# Mutating a minibinder against MobB

The target is the bacterial molybdopterin-guanine dinucleotide biosynthesis protein B, MobB: MKPPIISIAGKSNAGKTTFVVKLITELTQRGYRIGSVKHTHHDIDLDQKGKDSWRHKQAGAKTTLLVTDQHIAMVKDDPRPDIEKMQSYLSDMDLILAEGFKRQPLPKIEIFRMDGPHDHPLFLDHPDLIALVTDTTLAPSVPVFGLNDIGSMATFVQKRYLNHP

The starting design is an 86-residue minibinder: DEVERYSFEIDGYIVDAAVKPSGRAVVIVYPADDDDDDDDDAVLFVYDADSRELLSGYRSNADLDLDEIEAIAERALPLVEAERAQ

Computed backbone of the complex, before any changes:
């Protein structure tokens, strides 16, 4: 059973991360297991240089696990398409919230602020848009939520994508 | 009820087209080097997919050359039509 994936779209300074964190918090308090994904183009070192796990990876390990009693951390070479990776690694979640991934064919909640650098929501009229989060008077054909309407947003997501726990 | 999706690269732009069952095509044009995390530059157009009539357009940034980008979108429409035909 594949969990639904919702893309959270918007400019990086539009409060996208703050919104995602608040939505994760609210849905978790309601009893759902939430997976989260963030896309970055930057070639970054995901592990700290010099640690044993980093040294394993630098030596050529294709996957490195750091395992504790309660948690794992994984650095893995995986060239599969992004949606396939999300579904593979987060299959035990009730919902996946993907920060970004705007070009993927995923349902999108777009955050649009009047004081942001964009003149219009990018996905207005796009078939992937399922809700707009905004401080403007825009009235698209999809539901509109204020920037702080996390409870209402969580209820919308719950009713549309989630079974009761 | 199925949205058809097409993607092209034209003159340094990426063109993503989504054709609704209604026959409307929503076309988003990005610079090819656009960053998914910080997508500041794109234009969304809505066309009638059959007549190629422009119904609406929205710029993410007023500095975008709308005439140039609209020309890119219009060049993509025959490509969409060809892909939709078998």
């Amino acid at each position: 059973m594949k969990p639904p994936i919702i893309s959270i779209a918007g400019k990086s300074n539009a409060g996208k991360t703050t919104f995602v964190v608040k939505l994760i918090t609210e849905l978790t308090q309601r009893g759902y297991r939430i997976g989260s994904v963030k896309h970055t183009h930057h070639d970054i070192d995901l592990d700290q240089k010099g640690k044993d796990s980093w040294r394993h990876k630098q030596a050529g390990a294709k996957t490195t696990l750091l395992v504790t009693d309660q948690h794992i951390a994984m650095v893995k070479d995986d060239p599969r398409p992004d949606i396939e990776k999300m579904q593979s690694y987060l299959s035990d979640m009730d919902l996946i919230l993907a920060e970004g991934f705007k070009r993927q064919p995923l349902p999108k909640i777009e955050i649009f602020r009047m004081d942001g650098p964009h003149d219009h929501p990018l996905f207005l009229d796009h078939p992937d848009l399922i809700a707009l989060v905004t401080d403007t008077t825009l009235a698209p054909s999809v539901p509109v939520f204020g920037l702080n309407d996390i409870g209402s947003m969580a209820t919308f997501v719950q009713k549309r994508y989630l079974n009761h726990p | 009820d199925e949205v058809e999706r097409y993607s092209f690269e034209i003159d340094g732009y990426i063109v993503d087209a989504a054709v609704k069952p209604s026959g409307r095509a929503v076309v988003i044009v990005y610079p090819a080097d656009d960053d998914d995390d910080d997508d500041d530059d794109a234009v969304l157009f809505v066309y009638d997919a059959d007549s190629r009539e422009l119904l609406s357009g929205y710029r993410s940034n007023a500095d975008l050359d709308l005439d140039e980008i609209e020309a890119i979108a219009e060049r993509a429409l025959p490509l969409v039509e060809a892909e939709r035909a078998q």

The binder lays a sheet of strands against two MobB loops. One carries the basic residues Lys102 and Arg103. The other, from His118 to Asp128, mixes histidines and aspartates with hydrophobic residues such as Leu122, Phe123 and Pro127. Between its third and fourth strands, the binder has a loop rich in aspartate.

Nothing here is measured in a lab: every structure and every effect on binding comes from computational prediction. Each variant mutates the current lead, initially the starting design, and is compared with it.

## 1. Ala18Trp

Ala18, on the binder's second strand, packs against MobB's Pro127. Tryptophan here is predicted to impair binding severely. The model cannot place the binder with any confidence, so there are no new contacts to interpret. The large ring probably does not fit where a methyl group sits, and the starting design remains the lead.

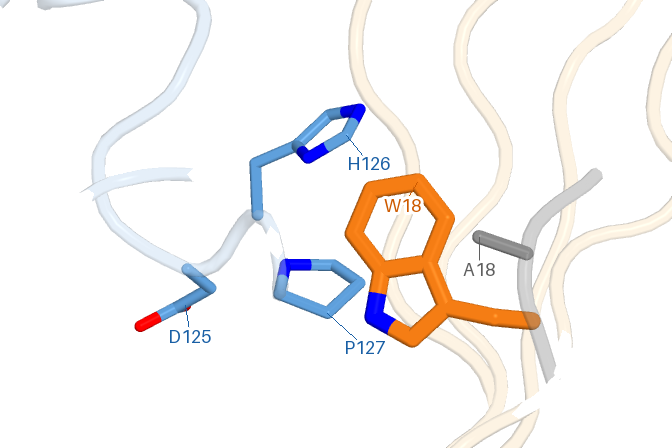
Ala18Trp near MobB's Asp125, His126 and Pro127, with the old side chain in gray, the new one in orange and target residues in blue. The close-ups each come from a single predicted structure, whose polar contacts are dashed; the text counts only contacts that most of the models share.

## 2. Ser56Ile

Ser56, on the fifth strand, only grazes the target's Asp125. The change to isoleucine is predicted to impair binding and is dropped. Ile56 makes no lasting contact with MobB, and the contacts offer little explanation for the loss.

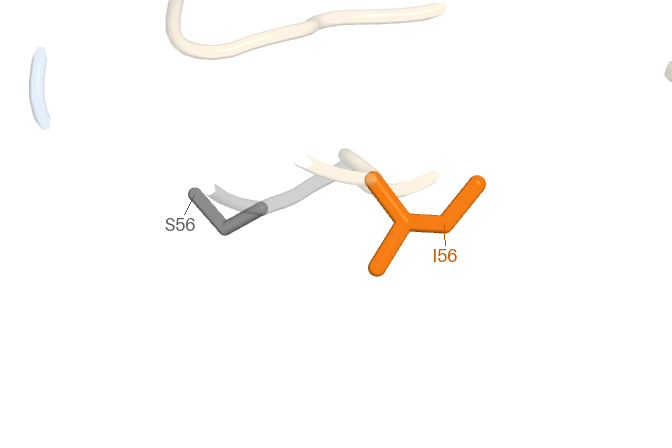
Ser56Ile, with the old binder laid onto the new pose and no target residue close enough to draw.

## 3. Leu44Asn

Leu44, on the fourth strand, rests on MobB's Phe123. With asparagine in its place, binding is predicted to improve, and this variant becomes the current lead.

Asn44 packs on the target's Leu122 and hydrogen-bonds to the backbone of Leu122 and Leu124. Binder residues Ala18, Ile28 and Tyr30 gain packing, while Ser60 and Ala62 lose backbone bonds to MobB's Asp119. The likely lesson is that a loop with hydrophobic side chains still offers polar backbone groups, which an amide can satisfy and leucine cannot.

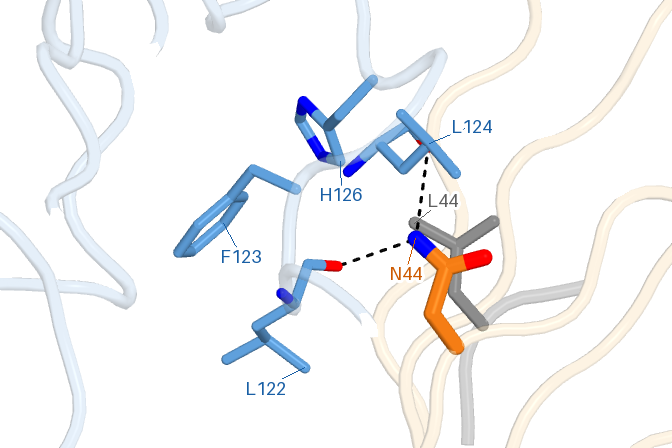
Leu44Asn beside MobB's Leu122, Phe123, Leu124 and His126.

## 4. Val46Pro

Further along the same strand, Val46 makes only faint contact with the target's Asp125. Proline is predicted to impair binding, so valine stays. Pro46 packs on Asp125, but the pose shifts, and the binder's Ser7 and Asp16 lose their bonds to MobB's Arg103. Proline lacks a backbone NH and may distort the strand.

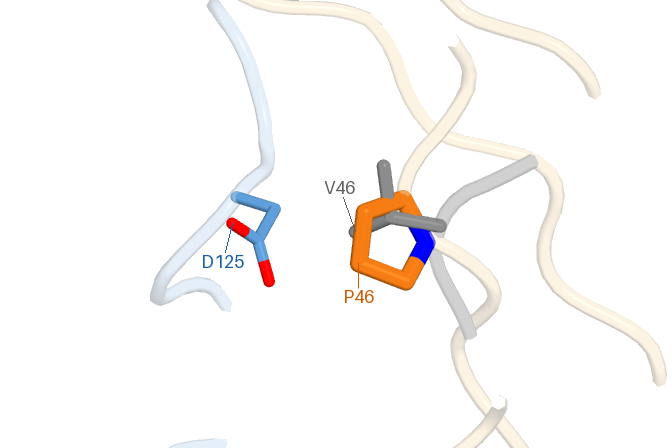
Val46Pro next to MobB's Asp125.

## 5. Leu54Ala

The binder's loop residue Leu54 has no regular contact with MobB. Trimming it to alanine is predicted to impair binding, and the lead is unchanged. Ala54 does not engage the target either, but the binder's Asp37 loses its hold on MobB's His39 and Thr40. The effect appears indirect, perhaps because leucine supports the binder's own fold.

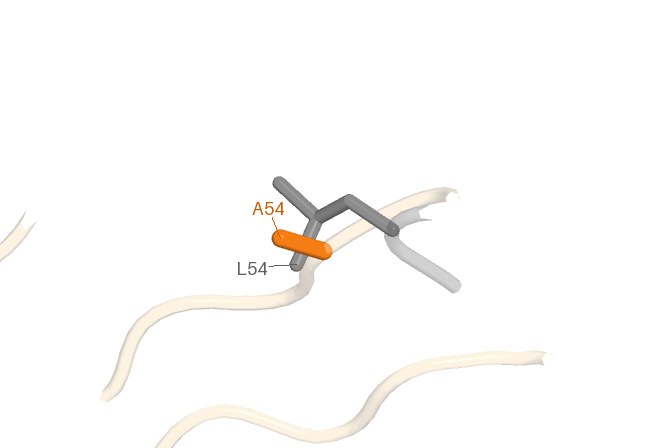
Leu54Ala, with no target residue near enough to show.

## 6. Asp16Asn

Asp16, on the binder's second strand, forms a salt bridge with MobB's Arg103. Its neutral counterpart, asparagine, is predicted to impair binding and is set aside. Asn16 hardly reaches the arginine, and the binder's Ser7 loses its hydrogen bond to it as well. Since the two side chains are similar in shape, the charge is probably what matters.

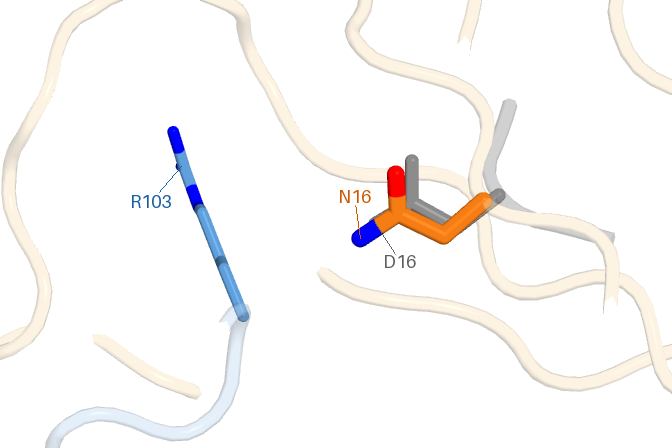
Asp16Asn facing MobB's Arg103.

## 7. Tyr30Lys

Tyr30, on the third strand, lies against the target's Lys102 and Arg103. Impaired binding is predicted for the lysine variant, so tyrosine stays. Lys30 only brushes Arg103, and the binder's Asp34 loses a salt bridge to Lys102. A flat ring can pack along these long basic side chains, whereas another positive charge is likely to be repelled.

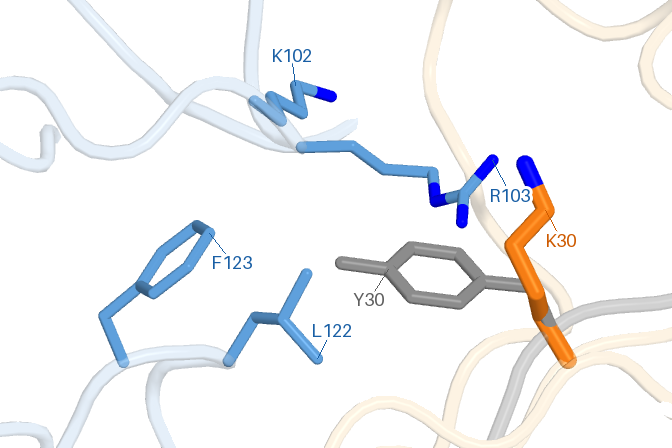
Tyr30Lys among MobB's Lys102, Arg103, Leu122 and Phe123.

## 8. Val26Met + Arg59Leu

Val26, on the third strand, packs on MobB's Asp125 and His126, while Arg59, on the fifth, skims His118, Asp119 and His120. Together, the mutations are predicted to impair binding sharply, and neither is kept.

Met26 extends its packing to the target's Pro127, and Leu59 remains marginal. Elsewhere, the binder's Ala18 loses MobB's His126, and its Asp37 loses MobB's His39. Methionine may crowd the interface, but this variant cannot separate the effects of the two mutations.

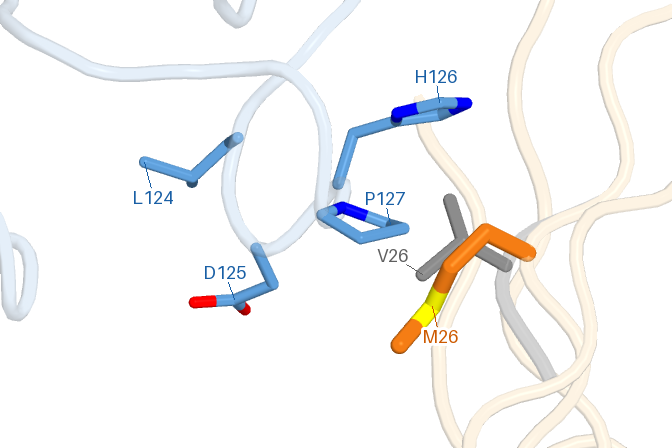
Val26Met beside MobB's Leu124, Asp125, His126 and Pro127.

## 9. Asp16Ser

The binder's Asp16, salt-bridged to the target's Arg103, now becomes serine. This is predicted to impair binding, and aspartate is retained. Ser16 has no stable target contact, and the binder's Ser7 again lets go of Arg103. Both neutral replacements suggest that the carboxylate holds the arginine where Ser7 can reach it.

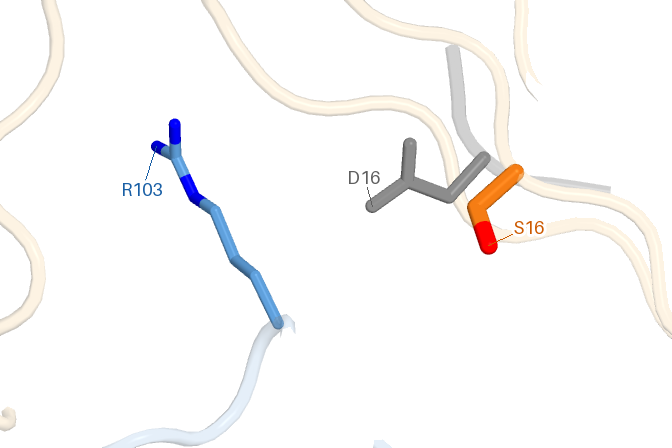
Asp16Ser near MobB's Arg103.

## 10. Ser7Lys

Ser7, on the first strand, hydrogen-bonds to MobB's Arg103. Lysine is predicted to impair binding greatly and is discarded. Lys7 scarcely touches the arginine, and the salt bridge from the binder's Asp16 disappears. A long, positive side chain plausibly pushes Arg103 away from both partners.

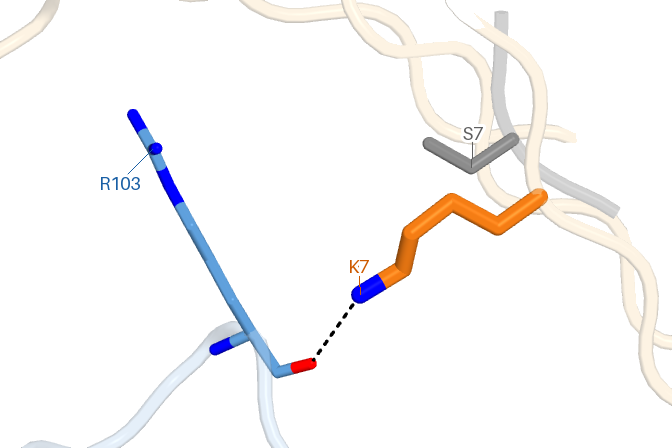
Ser7Lys alongside MobB's Arg103.

## 11. Asp39Leu

Asp39, in the binder's acidic loop, packs on MobB's Gly10, Lys11, Lys102 and Leu122, bonds to the Lys11 backbone, and lies near the like-charged Glu110. Leucine is predicted to improve binding, and joins Asn44 in the current lead.

Leu39 keeps that packing and extends it to the target's Ala9, Glu110 and Phe123, while its backbone bonds to that of Gly10. The gain probably comes from filling a partly hydrophobic pocket and removing repulsion with Glu110. Even with lysines nearby, an acid need not be the best fit.

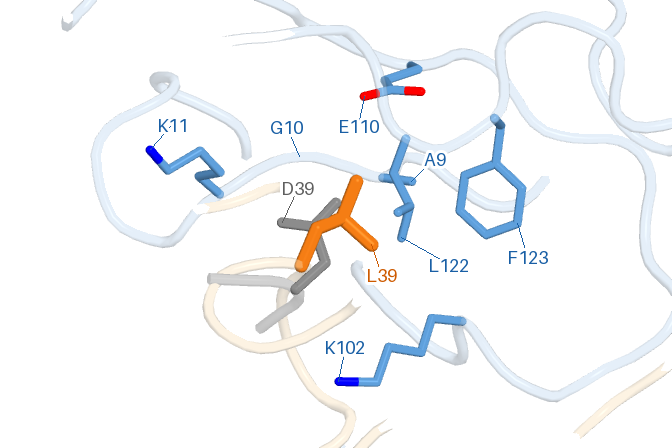
Asp39Leu surrounded by MobB's Ala9, Gly10, Lys11, Lys102, Glu110, Leu122 and Phe123.

## 12. Asp38Arg + Asp40Thr

These aspartates flank the binder's Leu39. Asp38 packs on MobB's Lys11 and Ser12 and bonds to Lys102 through its backbone, while Asp40 packs on Lys11 and hydrogen-bonds to Ser12. The pair of mutations is predicted to impair binding heavily, so the lead stands.

Arg38 keeps only the backbone bond, Thr40 barely meets Lys11, and Leu39 loses its contacts with the target's Ala9 and Gly10 backbone. Removing two acids and adding a base probably suits this lysine-rich surface poorly, though each mutation's share is unknown.

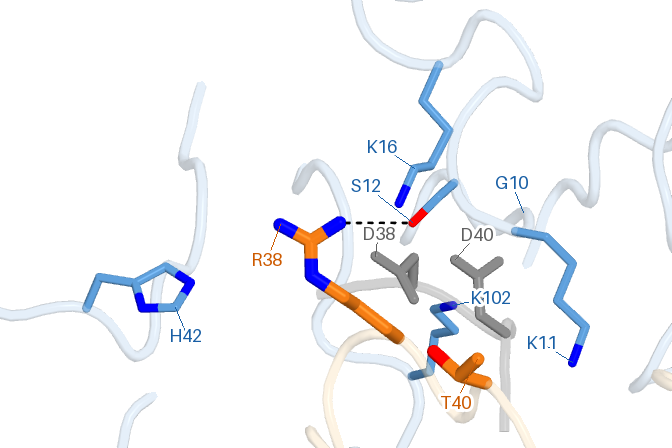
Asp38Arg + Asp40Thr near MobB's Lys11, Ser12, Lys16 and Lys102.

## 13. Asp34Ala

Asp34, earlier in the same loop, makes a salt bridge with the target's Lys102. Alanine here is predicted to impair binding by a wide margin and is not adopted. Ala34 drifts out of contact, the binder's Tyr30 loses Lys102, and its Asp38 stops packing on MobB's Lys11 and Ser12. The salt bridge seems to organize both the lysine and the binder loop.

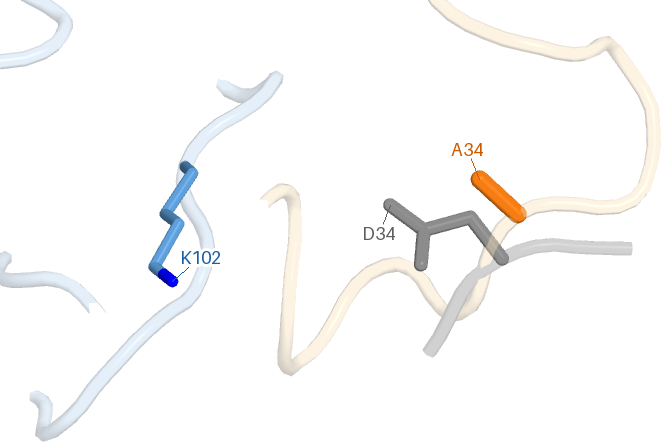
Asp34Ala next to MobB's Lys102.

## 14. Asp40Ser

This time the binder's Asp40, which packs on MobB's Lys11 and bonds to the side chain and backbone of Ser12, changes alone. Serine is predicted to impair binding, so aspartate stays. Ser40 gives up those contacts and merely grazes the target's His118. As with threonine, a hydroxyl appears unable to replace the longer, charged carboxylate.

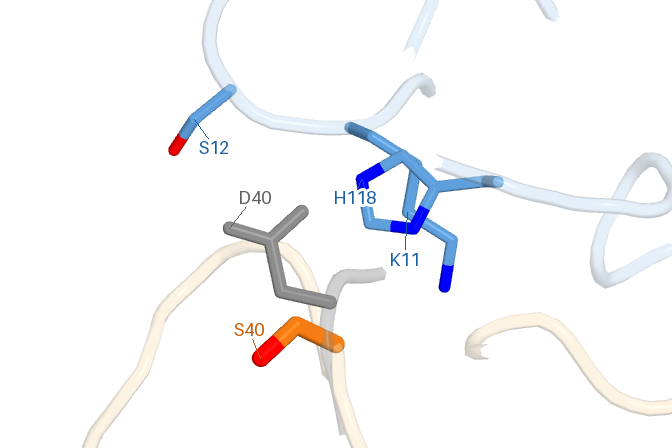
Asp40Ser near MobB's Lys11, Ser12 and His118.

## 15. Tyr58Ser

Tyr58, on the fifth strand, packs on MobB's His120 and Leu124 and hydrogen-bonds to Asp125. Binding is predicted to be impaired with serine, and the lead does not change. Ser58 retains only the His120 contact. It has a hydroxyl, but probably lacks the reach and surface that the ring provides.

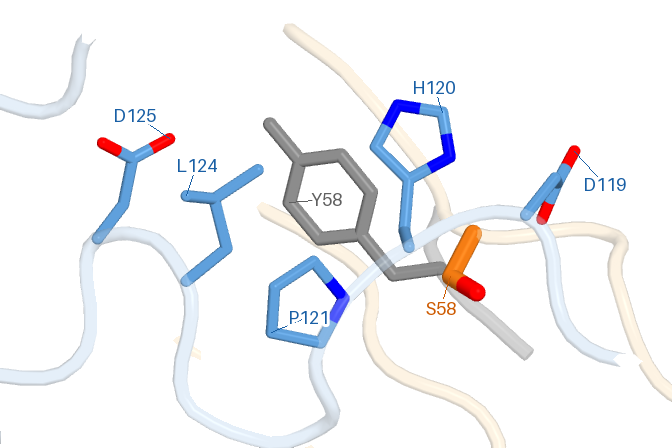
Tyr58Ser beside MobB's His120, Leu124 and Asp125.

## 16. Val46Leu

The binder's Val46, lightly touching the target's Asp125, is enlarged to leucine. The variant is predicted to impair binding strongly and is left behind. Leu46 packs on Asp125, but the binder's Val26, Ile28 and Tyr30 lose packing on MobB's Pro127, His126 and Lys102, respectively. As with proline, closer contact with Asp125 accompanies losses elsewhere, suggesting that valine better preserves how the sheet sits.

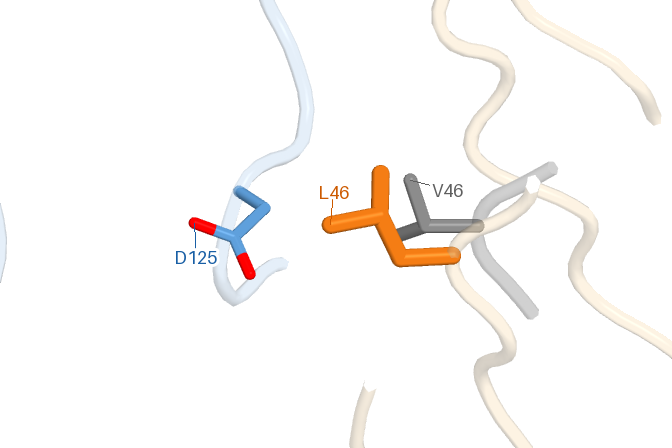
Val46Leu against MobB's Asp125.

## 17. Lys20Met + Tyr30Trp

Lys20, on the second strand, packs on MobB's Pro127 and bonds to the Asp125 backbone. Tyr30 packs on the target's Lys102 and Arg103 and hydrogen-bonds to the latter. The combination is predicted to improve binding, and both mutations enter the lead.

Both hydrogen bonds are lost, but Met20 stays on Pro127, and Trp30 spans MobB's Lys102, Arg103, Leu122 and Phe123. The larger ring may help by bridging the two target loops, although neither mutation is tested alone.

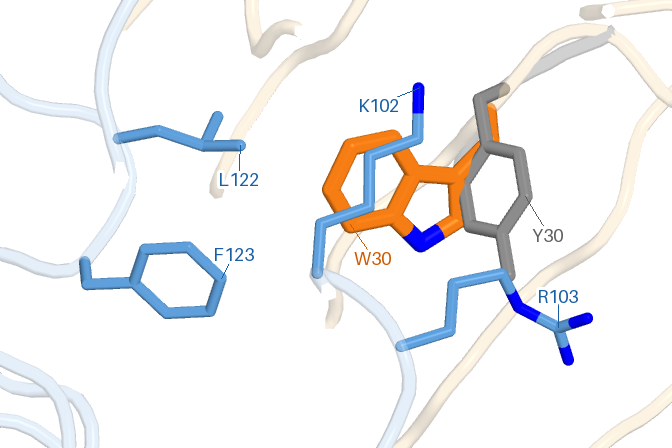
Tyr30Trp among MobB's Lys102, Arg103, Leu122 and Phe123.

## The final design

The best design carries Lys20Met + Tyr30Trp + Asp39Leu + Leu44Asn. It is predicted to bind far better than the starting design, with a confidently modelled interface.

Its sequence is: DEVERYSFEIDGYIVDAAVMPSGRAVVIVWPADDDDDDLDDAVNFVYDADSRELLSGYRSNADLDLDEIEAIAERALPLVEAERAQ

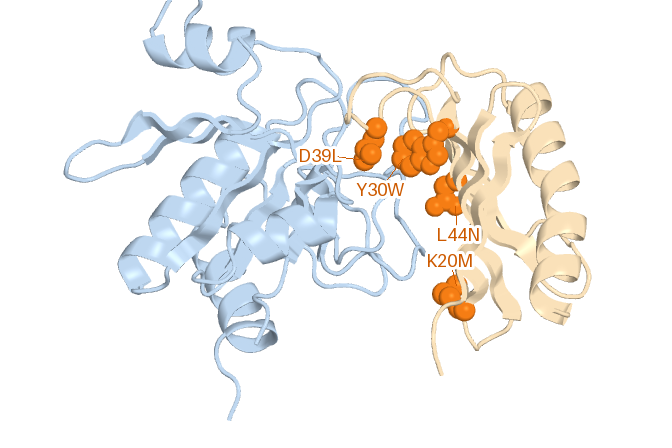
The final complex, with MobB in pale blue, the binder in pale orange and the side chains that differ from the start as orange spheres.

## What MobB wants from a binder

The predictions favor acids and small polar groups against MobB's basic loops. The binder's Asp16 and Ser7 hold the target's Arg103, Asp34 pairs with Lys102, and Asp40 engages Lys11 and Ser12. Binder Asp38 also reaches the target's Lys16, though it is never changed alone. Neutralizing positions 16, 34 or 40, or putting lysine at 7 or 30, is disfavored.

Around MobB's Leu122 and Phe123, the predictions favor leucine at binder position 39, where an acid sits close to the target's Glu110, and asparagine at 44 to bond with the target backbone. Aromatic rings suit binder positions 30 and 58, with tryptophan at 30 supported only in combination with Met20.

Along the target's Asp125 to Pro127, compact side chains are favored: the binder's Ala18, Val46 and, less certainly, Val26. Extra bulk there and proline at 46 are best avoided. Binder residues with little or no target contact, such as Leu54 and Ser56, also deserve care, since changing them can still impair predicted binding.